# Mutations in a minibinder against an AraC effector-binding domain

The binder covered a surface of the target that combined an acidic loop, exposed prolines and a patch of aromatic side chains. The target was an AraC effector-binding domain-containing protein from Bacillaceae, and the starting design was a 78-residue minibinder with three helices and a C-terminal tail.

Target sequence: MSDLTLRAAETELGEFRLVGIRVLCPPDQYPDEIPLAINLLSERLTEIKGAVNSDRLVGAFKVKEDSPEEDGYWIGIEVKEFISIPDGMFSLEIPPQKYASLRHKGPNNEIKNSYRKLHSWIEEKGYKRLKNKWHIEIHHSWESIEDLDIVLLDTIA

Starting design: MSKSKLENLKQAYRKLRKNFMYYKDKFSDDERRILLRLIEEFKSQLGKNDDKQFDIIRELYREFKSIFSEVLGPDWRE

A model of the two together, with the target as the first chain:
């Protein structure tokens, strides 16, 4: 991935499909549970048929979702189509959406600072965060919590 | 109800139980009683496997999360 999102920007993505592992836990446990799920998924990547962009993982979540079927953090790999879904994995289709993007390169404990910058930029531009739509995180590096490379994609209107 | 939706609901149910047991000492006796009732009712409605129970299941989930977030703090996604 090029380094195009060092500053906040607007972008659009078409529909895409994910196969992976759902994380659903109490709010204060996601910082610990998401890295564990990423590791479990990484060990099972060869089971996933039709993978595209295999050098990155994609996280998806809704900020204000109380639905038991959509809640949580969904971490997966993009596939071109759903062929066969490995045991214990989800399939999820993300519709075409517009995003505000910001790339975070640094430690895991500073991601909230990057989100604050992104949210301030969204407000400054007059966009609205769509908290009940899928928000995206593109993980380009995940092996060290001190050296993350992740693109934050807040869904906006 | 589709097979994938039912599996996602079953997963949510199992997570409610696991999360309750892990954090139960942080709740009052009254809160634990309410949470247990919500979990049991969620299980009961899920077992009916009928689309009309889906709205009831969503409400039970929302009520559970409301009590949890009041005690354990704000969502990390905020």
């Amino acid at each position: 991935m090029s380094d195009l999102t060092l500053r906040a920007a607007e972008t659009e993505l078409g529909e895409f499909r994910l196969v992976g592992i759902r994380v659903l836990c109490p709010p204060d446990q996601y910082p610990d549970e998401i890295p564990l799920a990423i590791n479990l998924l990484s060990e099972r990547l060869t089971e996933i048929k039709g993978a595209v962009n295999s050098d990155r993982l994609v996280g998806a979540f809704k900020v204000k979702e109380d639905s038991p079927e959509e809640d949580g953090y969904w971490i997966g790999i993009e596939v071109k189509e759903f062929i066969s879904i490995p045991d214990g994995m989800f399939s999820l289709e993300i519709p075409p959406q517009k995003y505000a993007s910001l790339r975070h390169k640094g430690p895991n404990n500073e991601i909230k600072n990057s989100y604050r910058k992104l949210h301030s930029w969204i407000e400054e531009k007059g966009y609205k965060r769509l908290k009940n739509k899928w928000h995206i995180e593109i993980h380009h590096s995940w092996e060290s919590i001190e050296d993350l490379d992740i693109v934050l994609l807040d869904t906006i209107a | 109800m589709s097979k994938s939706k039912l599996e996602n609901l079953k997963q949510a149910y199992r997570k409610l139980r696991k999360n309750f047991m892990y954090y139960k000492d942080k709740f009052s006796d009254d809160e634990r009683r309410i949470l247990l009732r919500l979990i049991e009712e969620f299980k009961s409605q899920l077992g009916k496997n009928d689309d009309k129970q889906f709205d009831i299941i969503r409400e039970l989930y929302r009520e559970f999360k409301s009590i949890f977030s009041e005690v354990l703090g704000p969502d990390w996604r905020e």

All structures and binding outcomes were computed rather than measured. Each trial was compared with the baseline, the best design up to that point.

## Trial 1: W76L

Trp76, in the binder's tail, lay against target Pro27, Tyr30, Ile34, Phe61 and Tyr73. W76L was predicted to leave the complex about as stable and was not kept. Leucine lost Pro27 and Ile34 but retained the aromatic partners, which apparently sufficed.

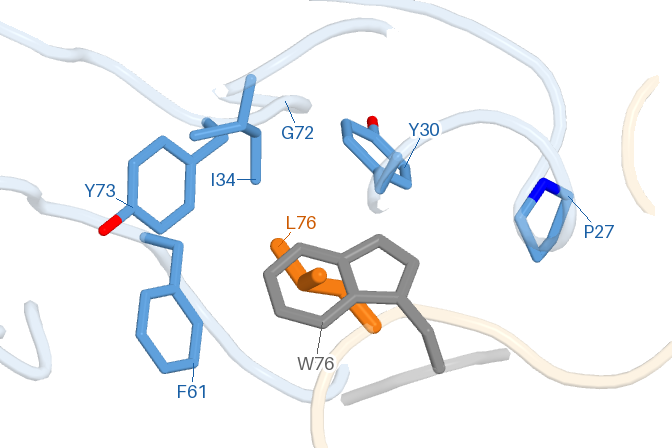
W76L (old side chain gray, new orange) near target Tyr30, Phe61 and Tyr73 (blue). These views use one predicted model apiece and draw its polar contacts as dashes; the discussion ignores those that don't recur across predictions.

## Trial 2: E78Q

The binder's terminal Glu78 formed a salt bridge with target Lys64. With E78Q in place, predicted binding improved, setting a new baseline. Gln78 only grazed target Val63, but binder Arg77 switched its salt bridge from target Asp71 to Glu137 and met target Tyr115. Removing the charge may have let the tail resettle.

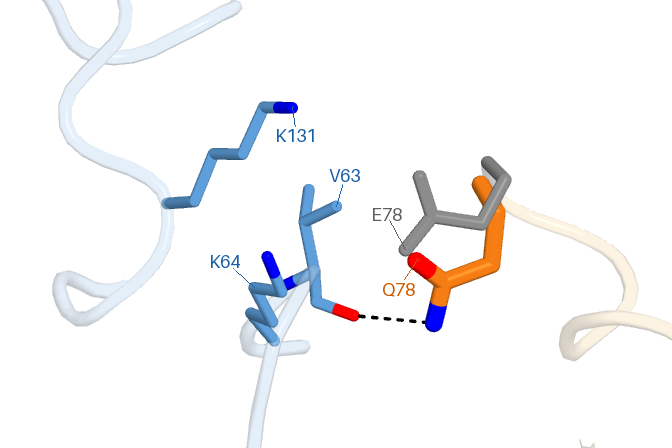
E78Q near target Val63, Lys64 and Lys131.

## Trial 3: Y61W

Tyr61, in binder helix 3, rested on target Asp66, Ser67 and Pro68 and hydrogen-bonded to Asp71. The Y61W variant was modelled as a worse binder and discarded. Tryptophan touched Pro68 and Asp71 without the hydrogen bond, suggesting a poorer fit to the acidic loop.

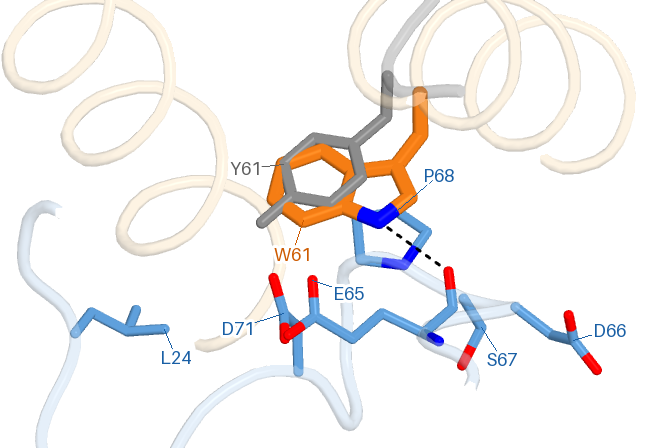
Y61W beside target Asp66, Ser67, Pro68 and Asp71.

## Trial 4: Y61I

Y61I replaced the same loop-bound tyrosine with a branched aliphatic residue. It sharply lowered predicted affinity and was rejected. No reliable binding arrangement emerged, perhaps because isoleucine offered neither ring nor hydroxyl.

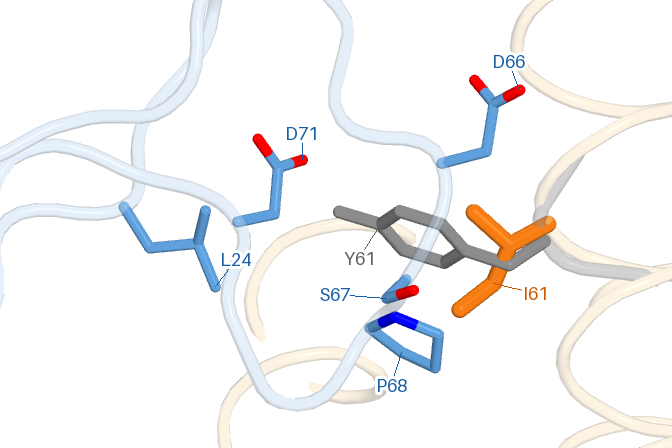
Y61I overlaid on the earlier design's pose, near target Pro68 and Asp71.

## Trial 5: L9H

Leu9, in binder helix 1, contacted target Pro68 and Glu69. L9H was expected to weaken binding and was dropped. Histidine kept both partners and added a hydrogen bond to Glu69, which probably did not repay the loss of a hydrophobic side chain.

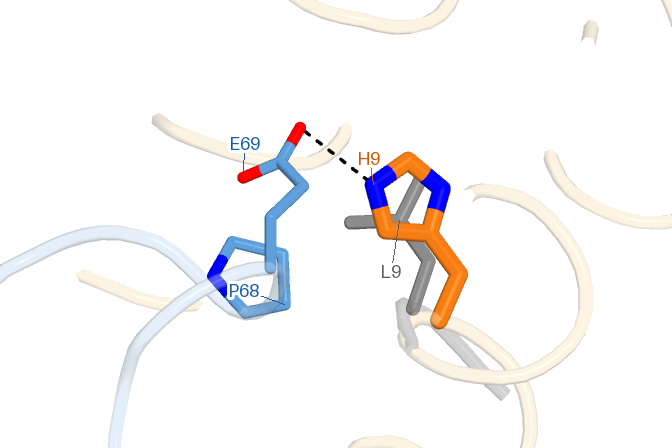
L9H beside target Pro68 and Glu69.

## Trial 6: N19S/Y22V

Asn19 and Tyr22, in binder helix 1, both touched target Pro26. After N19S/Y22V, the binder was predicted to bind tighter and became the baseline. Val22 stayed on Pro26 while Ser19 hardly reached it. Binder Lys18 now met that proline, and binder Lys15 paired with target Asp71. Smaller side chains may have reseated the helix, although neither mutation was tested alone.

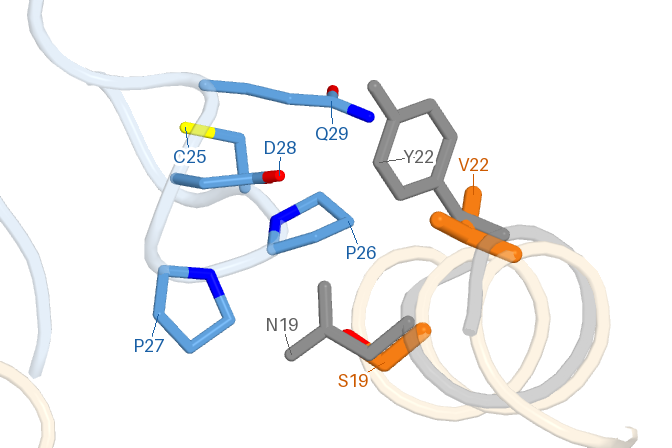
N19S/Y22V near target Pro26, Asp28 and Gln29.

## Trial 7: N8L/W76Y

Asn8, in binder helix 1, touched target Glu69 and made a backbone hydrogen bond to target Arg22, while binder Trp76 now lacked a stable partner. N8L/W76Y was expected to strengthen the complex and was carried forward. Leu8 kept the backbone bond and nestled among target Arg22, Glu69, Trp74 and Phe90, and Tyr76 met target Tyr30. Added hydrophobic packing plausibly helped, but this trial did not separate the mutations.

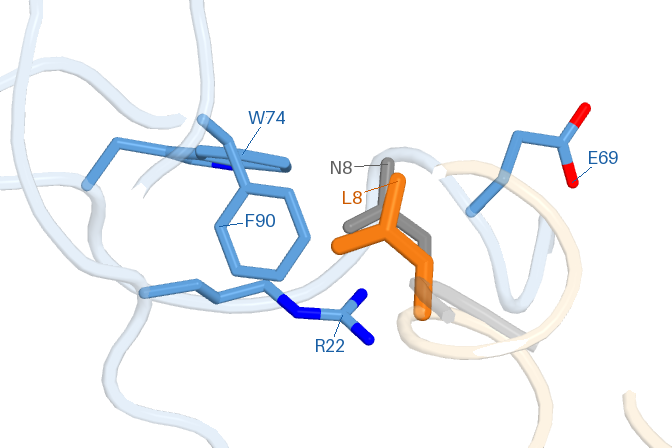
N8L among target Arg22, Glu69, Trp74 and Phe90.

## Trial 8: L9F/K15R

Binder Leu9 touched target Pro68, and binder Lys15 lay along target Leu24 and Cys25 while pairing with Asp71. With L9F/K15R in place, predicted binding was far worse, and neither was kept. Phe9 reached target Leu24, Pro68 and Glu69, whereas Arg15 abandoned the lysine's partners for target Glu33. Binder Gln11 also lost its hydrogen bond to target Arg22, suggesting that the added bulk displaced helix 1.

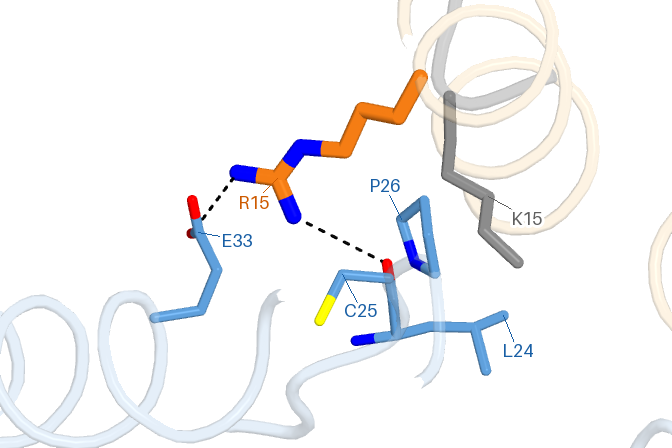
K15R near target Leu24, Cys25 and Glu33, with the old binder overlaid on the new pose.

## Trial 9: Y76W

Binder Tyr76 leaned on target Tyr30, and Y76W restored the original residue. The variant was computed to be a better binder and became the baseline. Trp76 spanned target Tyr30, Ile34 and Tyr73, and the backbone of binder Gln78 hydrogen-bonded to target Arg129. The larger ring probably covered this patch better, implying that Leu8 had driven the gain in trial 7.

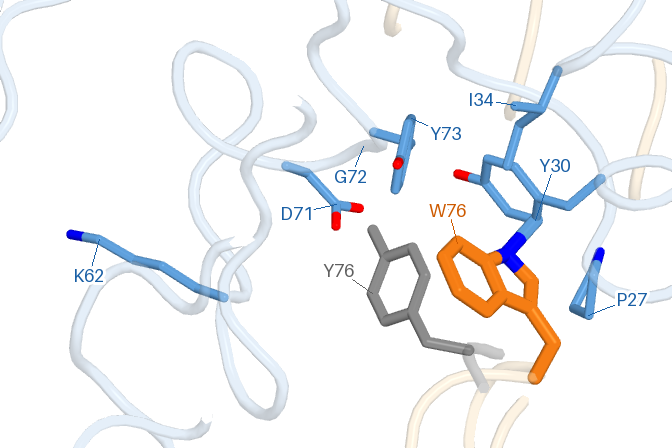
Y76W near target Tyr30, Ile34 and Tyr73.

## Trial 10: K5R/W76Y

Lys5, in binder helix 1, had no persistent contact, while Trp76 covered target Tyr30, Ile34 and Tyr73. K5R/W76Y lowered predicted affinity and was rejected. Arg5 brushed target Glu69, and Tyr76 traded Ile34 and Tyr73 for target Pro31 and Lys112. Given trial 9, losing tryptophan was the likely cause.

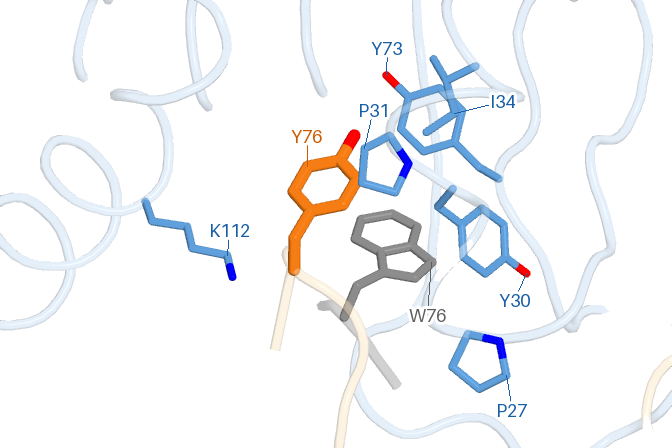
W76Y near target Tyr30, Pro31, Ile34, Tyr73 and Lys112.

## Trial 11: Y61F

Y61F removed the hydroxyl from binder Tyr61, the hydrogen-bond partner of target Asp71. It was expected to weaken binding greatly and was discarded. Phenylalanine preserved the packing along the acidic loop, pointing to the hydrogen bond as a major contribution.

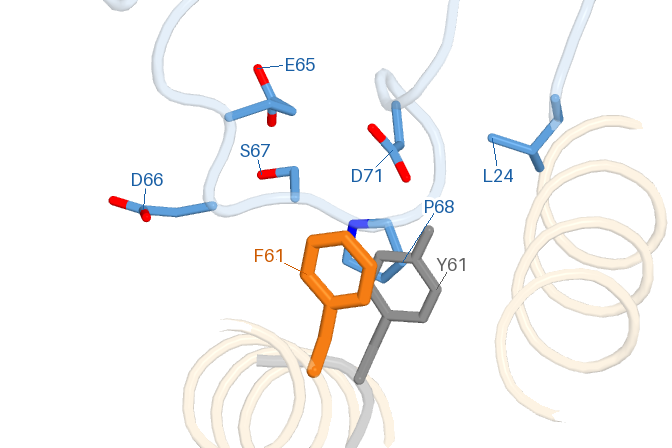
Y61F beside target Asp66, Ser67, Pro68 and Asp71.

## Trial 12: R77F

Arg77, in the binder's tail, rested against target Phe61. After R77F, the binder was predicted to bind much as before, so arginine stayed. Phe77 added contacts with target Tyr30, Gly72 and Tyr73, possibly offset by binder Phe68 leaving target Pro27.

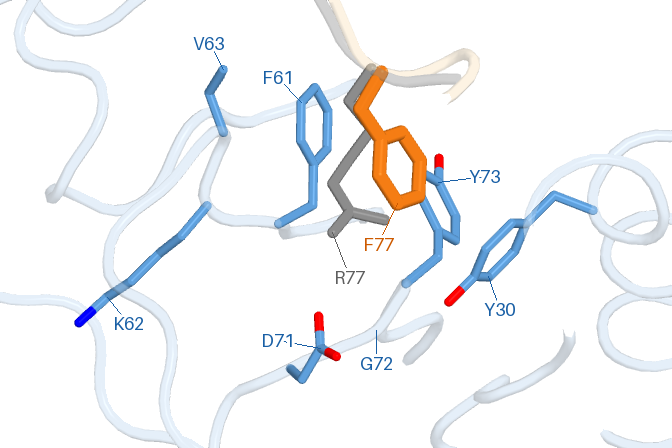
R77F near target Tyr30, Phe61, Gly72 and Tyr73.

## Trial 13: A12T/V22H

In binder helix 1, Ala12 sat against target Pro68, and Val22 skimmed target Pro26 and Gln29. A12T/V22H was expected to weaken the complex and was dropped. Thr12 hydrogen-bonded to target Arg22 and the Pro68 backbone, while His22 scarcely met Gln29. Binder Gln11 lost target Phe90, and binder Lys18 lost its bond to Gln29. Either mutation could have disturbed the helix's fit.

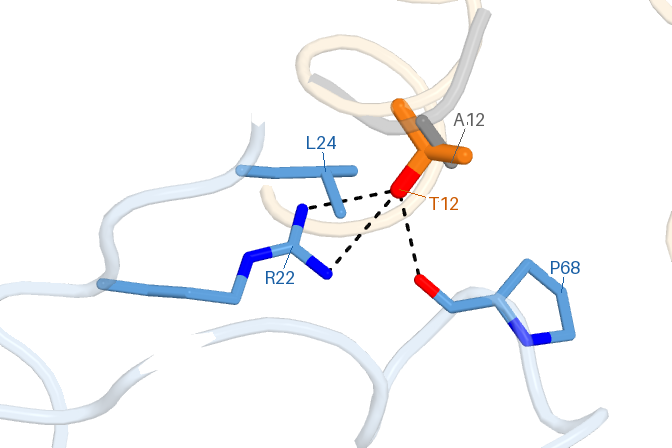
A12T among target Arg22, Leu24 and Pro68.

## Trial 14: K18R

Lys18, in binder helix 1, touched target Pro26 and hydrogen-bonded to Gln29. With K18R in place, modelled binding was about the same, and the baseline stood. Arginine kept both interactions and added a salt bridge to target Glu33, perhaps too exposed to water to contribute much.

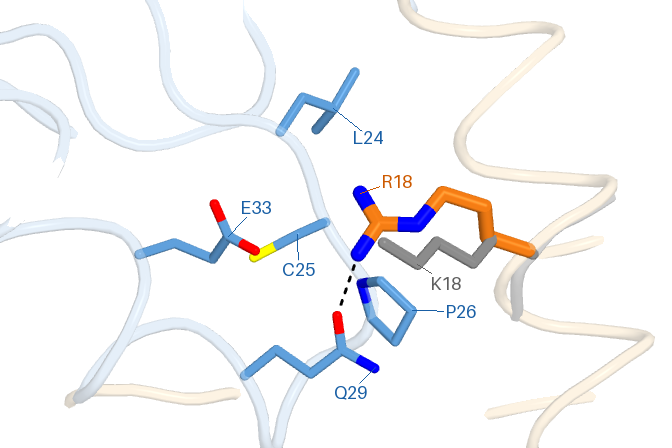
K18R near target Pro26, Gln29 and Glu33.

## Trial 15: A12T/R77F

Binder Ala12 and Arg77 contacted target Pro68 and Phe61, respectively. The A12T/R77F variant was predicted to be a worse binder and was not kept. Thr12 repeated its hydrogen bonds and Phe77 its aromatic packing, but binder Lys65 lost its salt bridge to target Asp71. Because R77F alone had been neutral, threonine was the likelier cause.

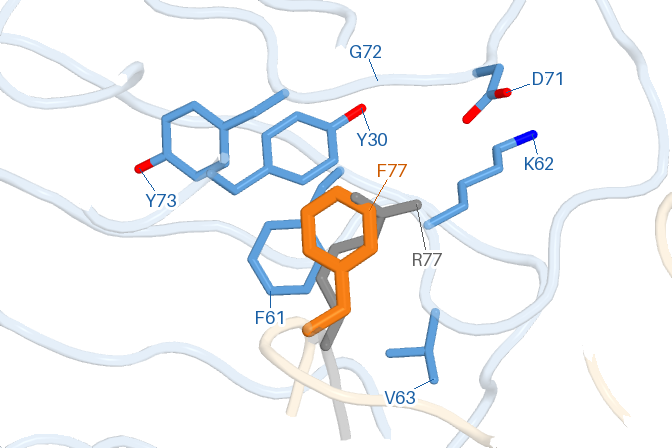
R77F beside target Tyr30, Phe61 and Tyr73.

## Trial 16: A12T/W76Y

Binder Ala12 abutted target Pro68, and binder Trp76 lay across target Tyr30, Ile34 and Tyr73. A12T/W76Y reduced computed affinity and was rejected. Thr12 again made its hydrogen bonds, while Tyr76 moved to target Pro31, Ile111 and Tyr115. Binder Glu7 and Gln11 lost target Phe90, so both ends of the interface may have suffered.

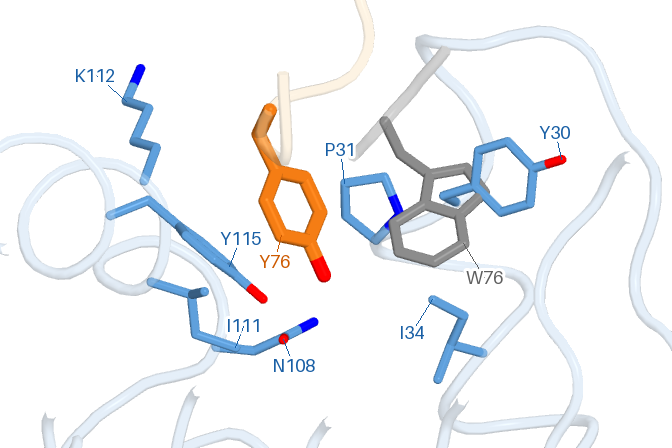
W76Y near target Pro31, Ile111 and Tyr115, with the old binder overlaid on the new pose.

## Trial 17: K5R/A12T

Binder Lys5 had no lasting partner, and Ala12 touched target Pro68. K5R/A12T was expected to weaken binding and was discarded. Arg5 formed a salt bridge with target Glu69 and Thr12 bonded as before, but binder Lys15 lost target Cys25 and Asp71. Every variant carrying threonine here fared worse, suggesting crowding, although A12T was never tested alone.

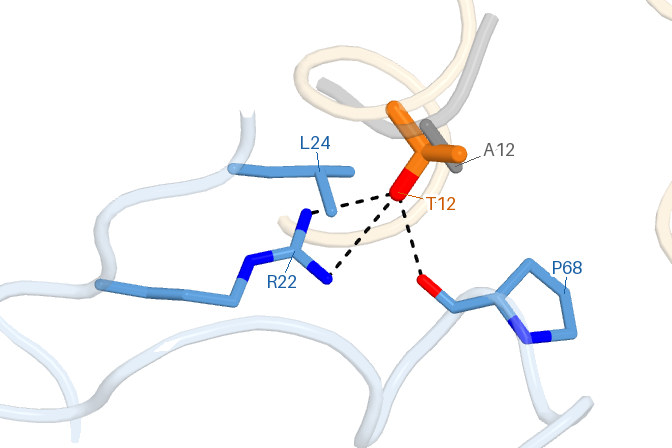
A12T beside target Arg22, Leu24 and Pro68.

## Trial 18: Y61A

Y61A cut binder Tyr61, which lay along target Asp66, Ser67, Pro68 and Asp71, back to a methyl group. The variant was predicted to bind far more loosely and was dropped. It could not be placed confidently on the target, consistent with losing both ring packing and the hydrogen bond.

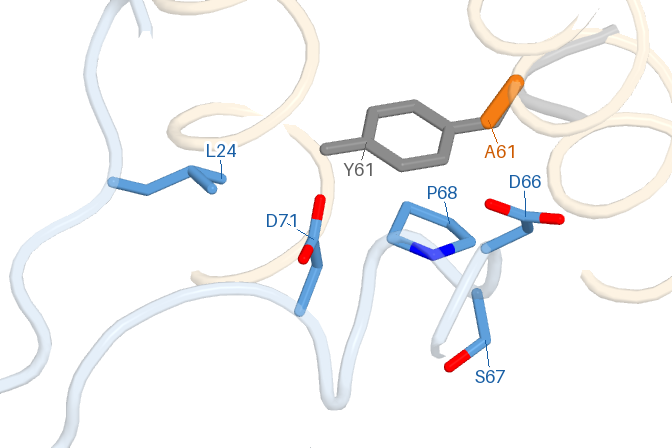
Y61A overlaid on the earlier design's pose, near target Pro68 and Asp71.

## Trial 19: F42G

Phe42, in binder helix 2, made only glancing contact with target Pro68. F42G was expected to weaken the complex severely and was rejected. No dependable pose was found, which so slight a contact did not explain. Glycine may instead have destabilized the binder's helix or core.

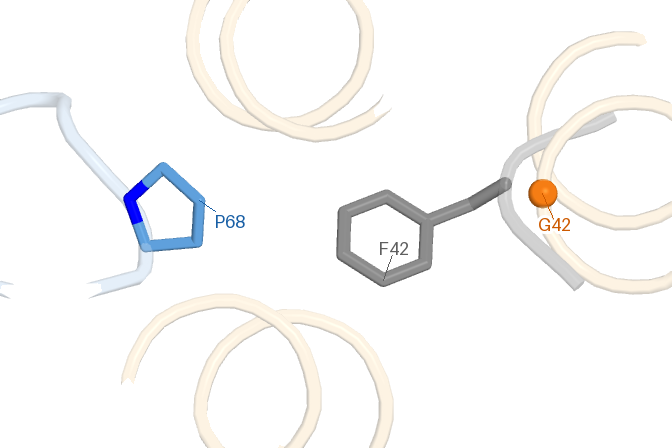
F42G overlaid on the earlier design's pose, near target Pro68.

## Final design

The best design came from trial 9 and carried N8L/N19S/Y22V/E78Q, with Trp76 restored. It was predicted to bind far better than the starting design, through a confidently modelled interface.

Final sequence: MSKSKLELLKQAYRKLRKSFMVYKDKFSDDERRILLRLIEEFKSQLGKNDDKQFDIIRELYREFKSIFSEVLGPDWRQ

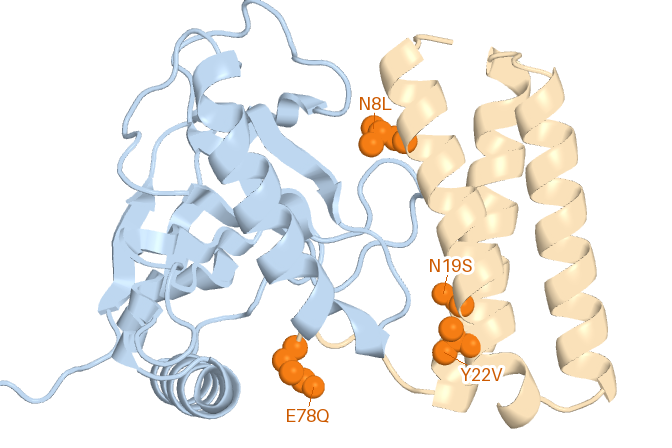
The final complex, with the target pale blue, the binder pale orange and side chains that differ from the start as orange spheres.

## What the predictions favored

The clearest preference was for tyrosine at binder position 61, with its ring on the acidic loop and its hydroxyl bonded to target Asp71. Along binder helix 1, the predictions favored hydrophobic Leu8 against target Trp74 and Phe90, Leu9 and a small Ala12 against target Pro68, and Lys15 near target Asp71. The compact Ser19/Val22 pair suited the surface around target Pro26. In the tail, they favored Trp76 over tyrosine on the aromatic patch and neutral Gln78 over glutamate.

The predictions argued against replacing binder Tyr61, stripping Phe42 to glycine, placing histidine at position 9, enlarging positions 9 and 15 together, or using combinations containing Thr12. Binder Arg18, Phe77 and, in the starting design, Leu76 were tolerated without benefit. Added hydrogen bonds or salt bridges did not reliably improve predicted binding, particularly when established contacts were lost.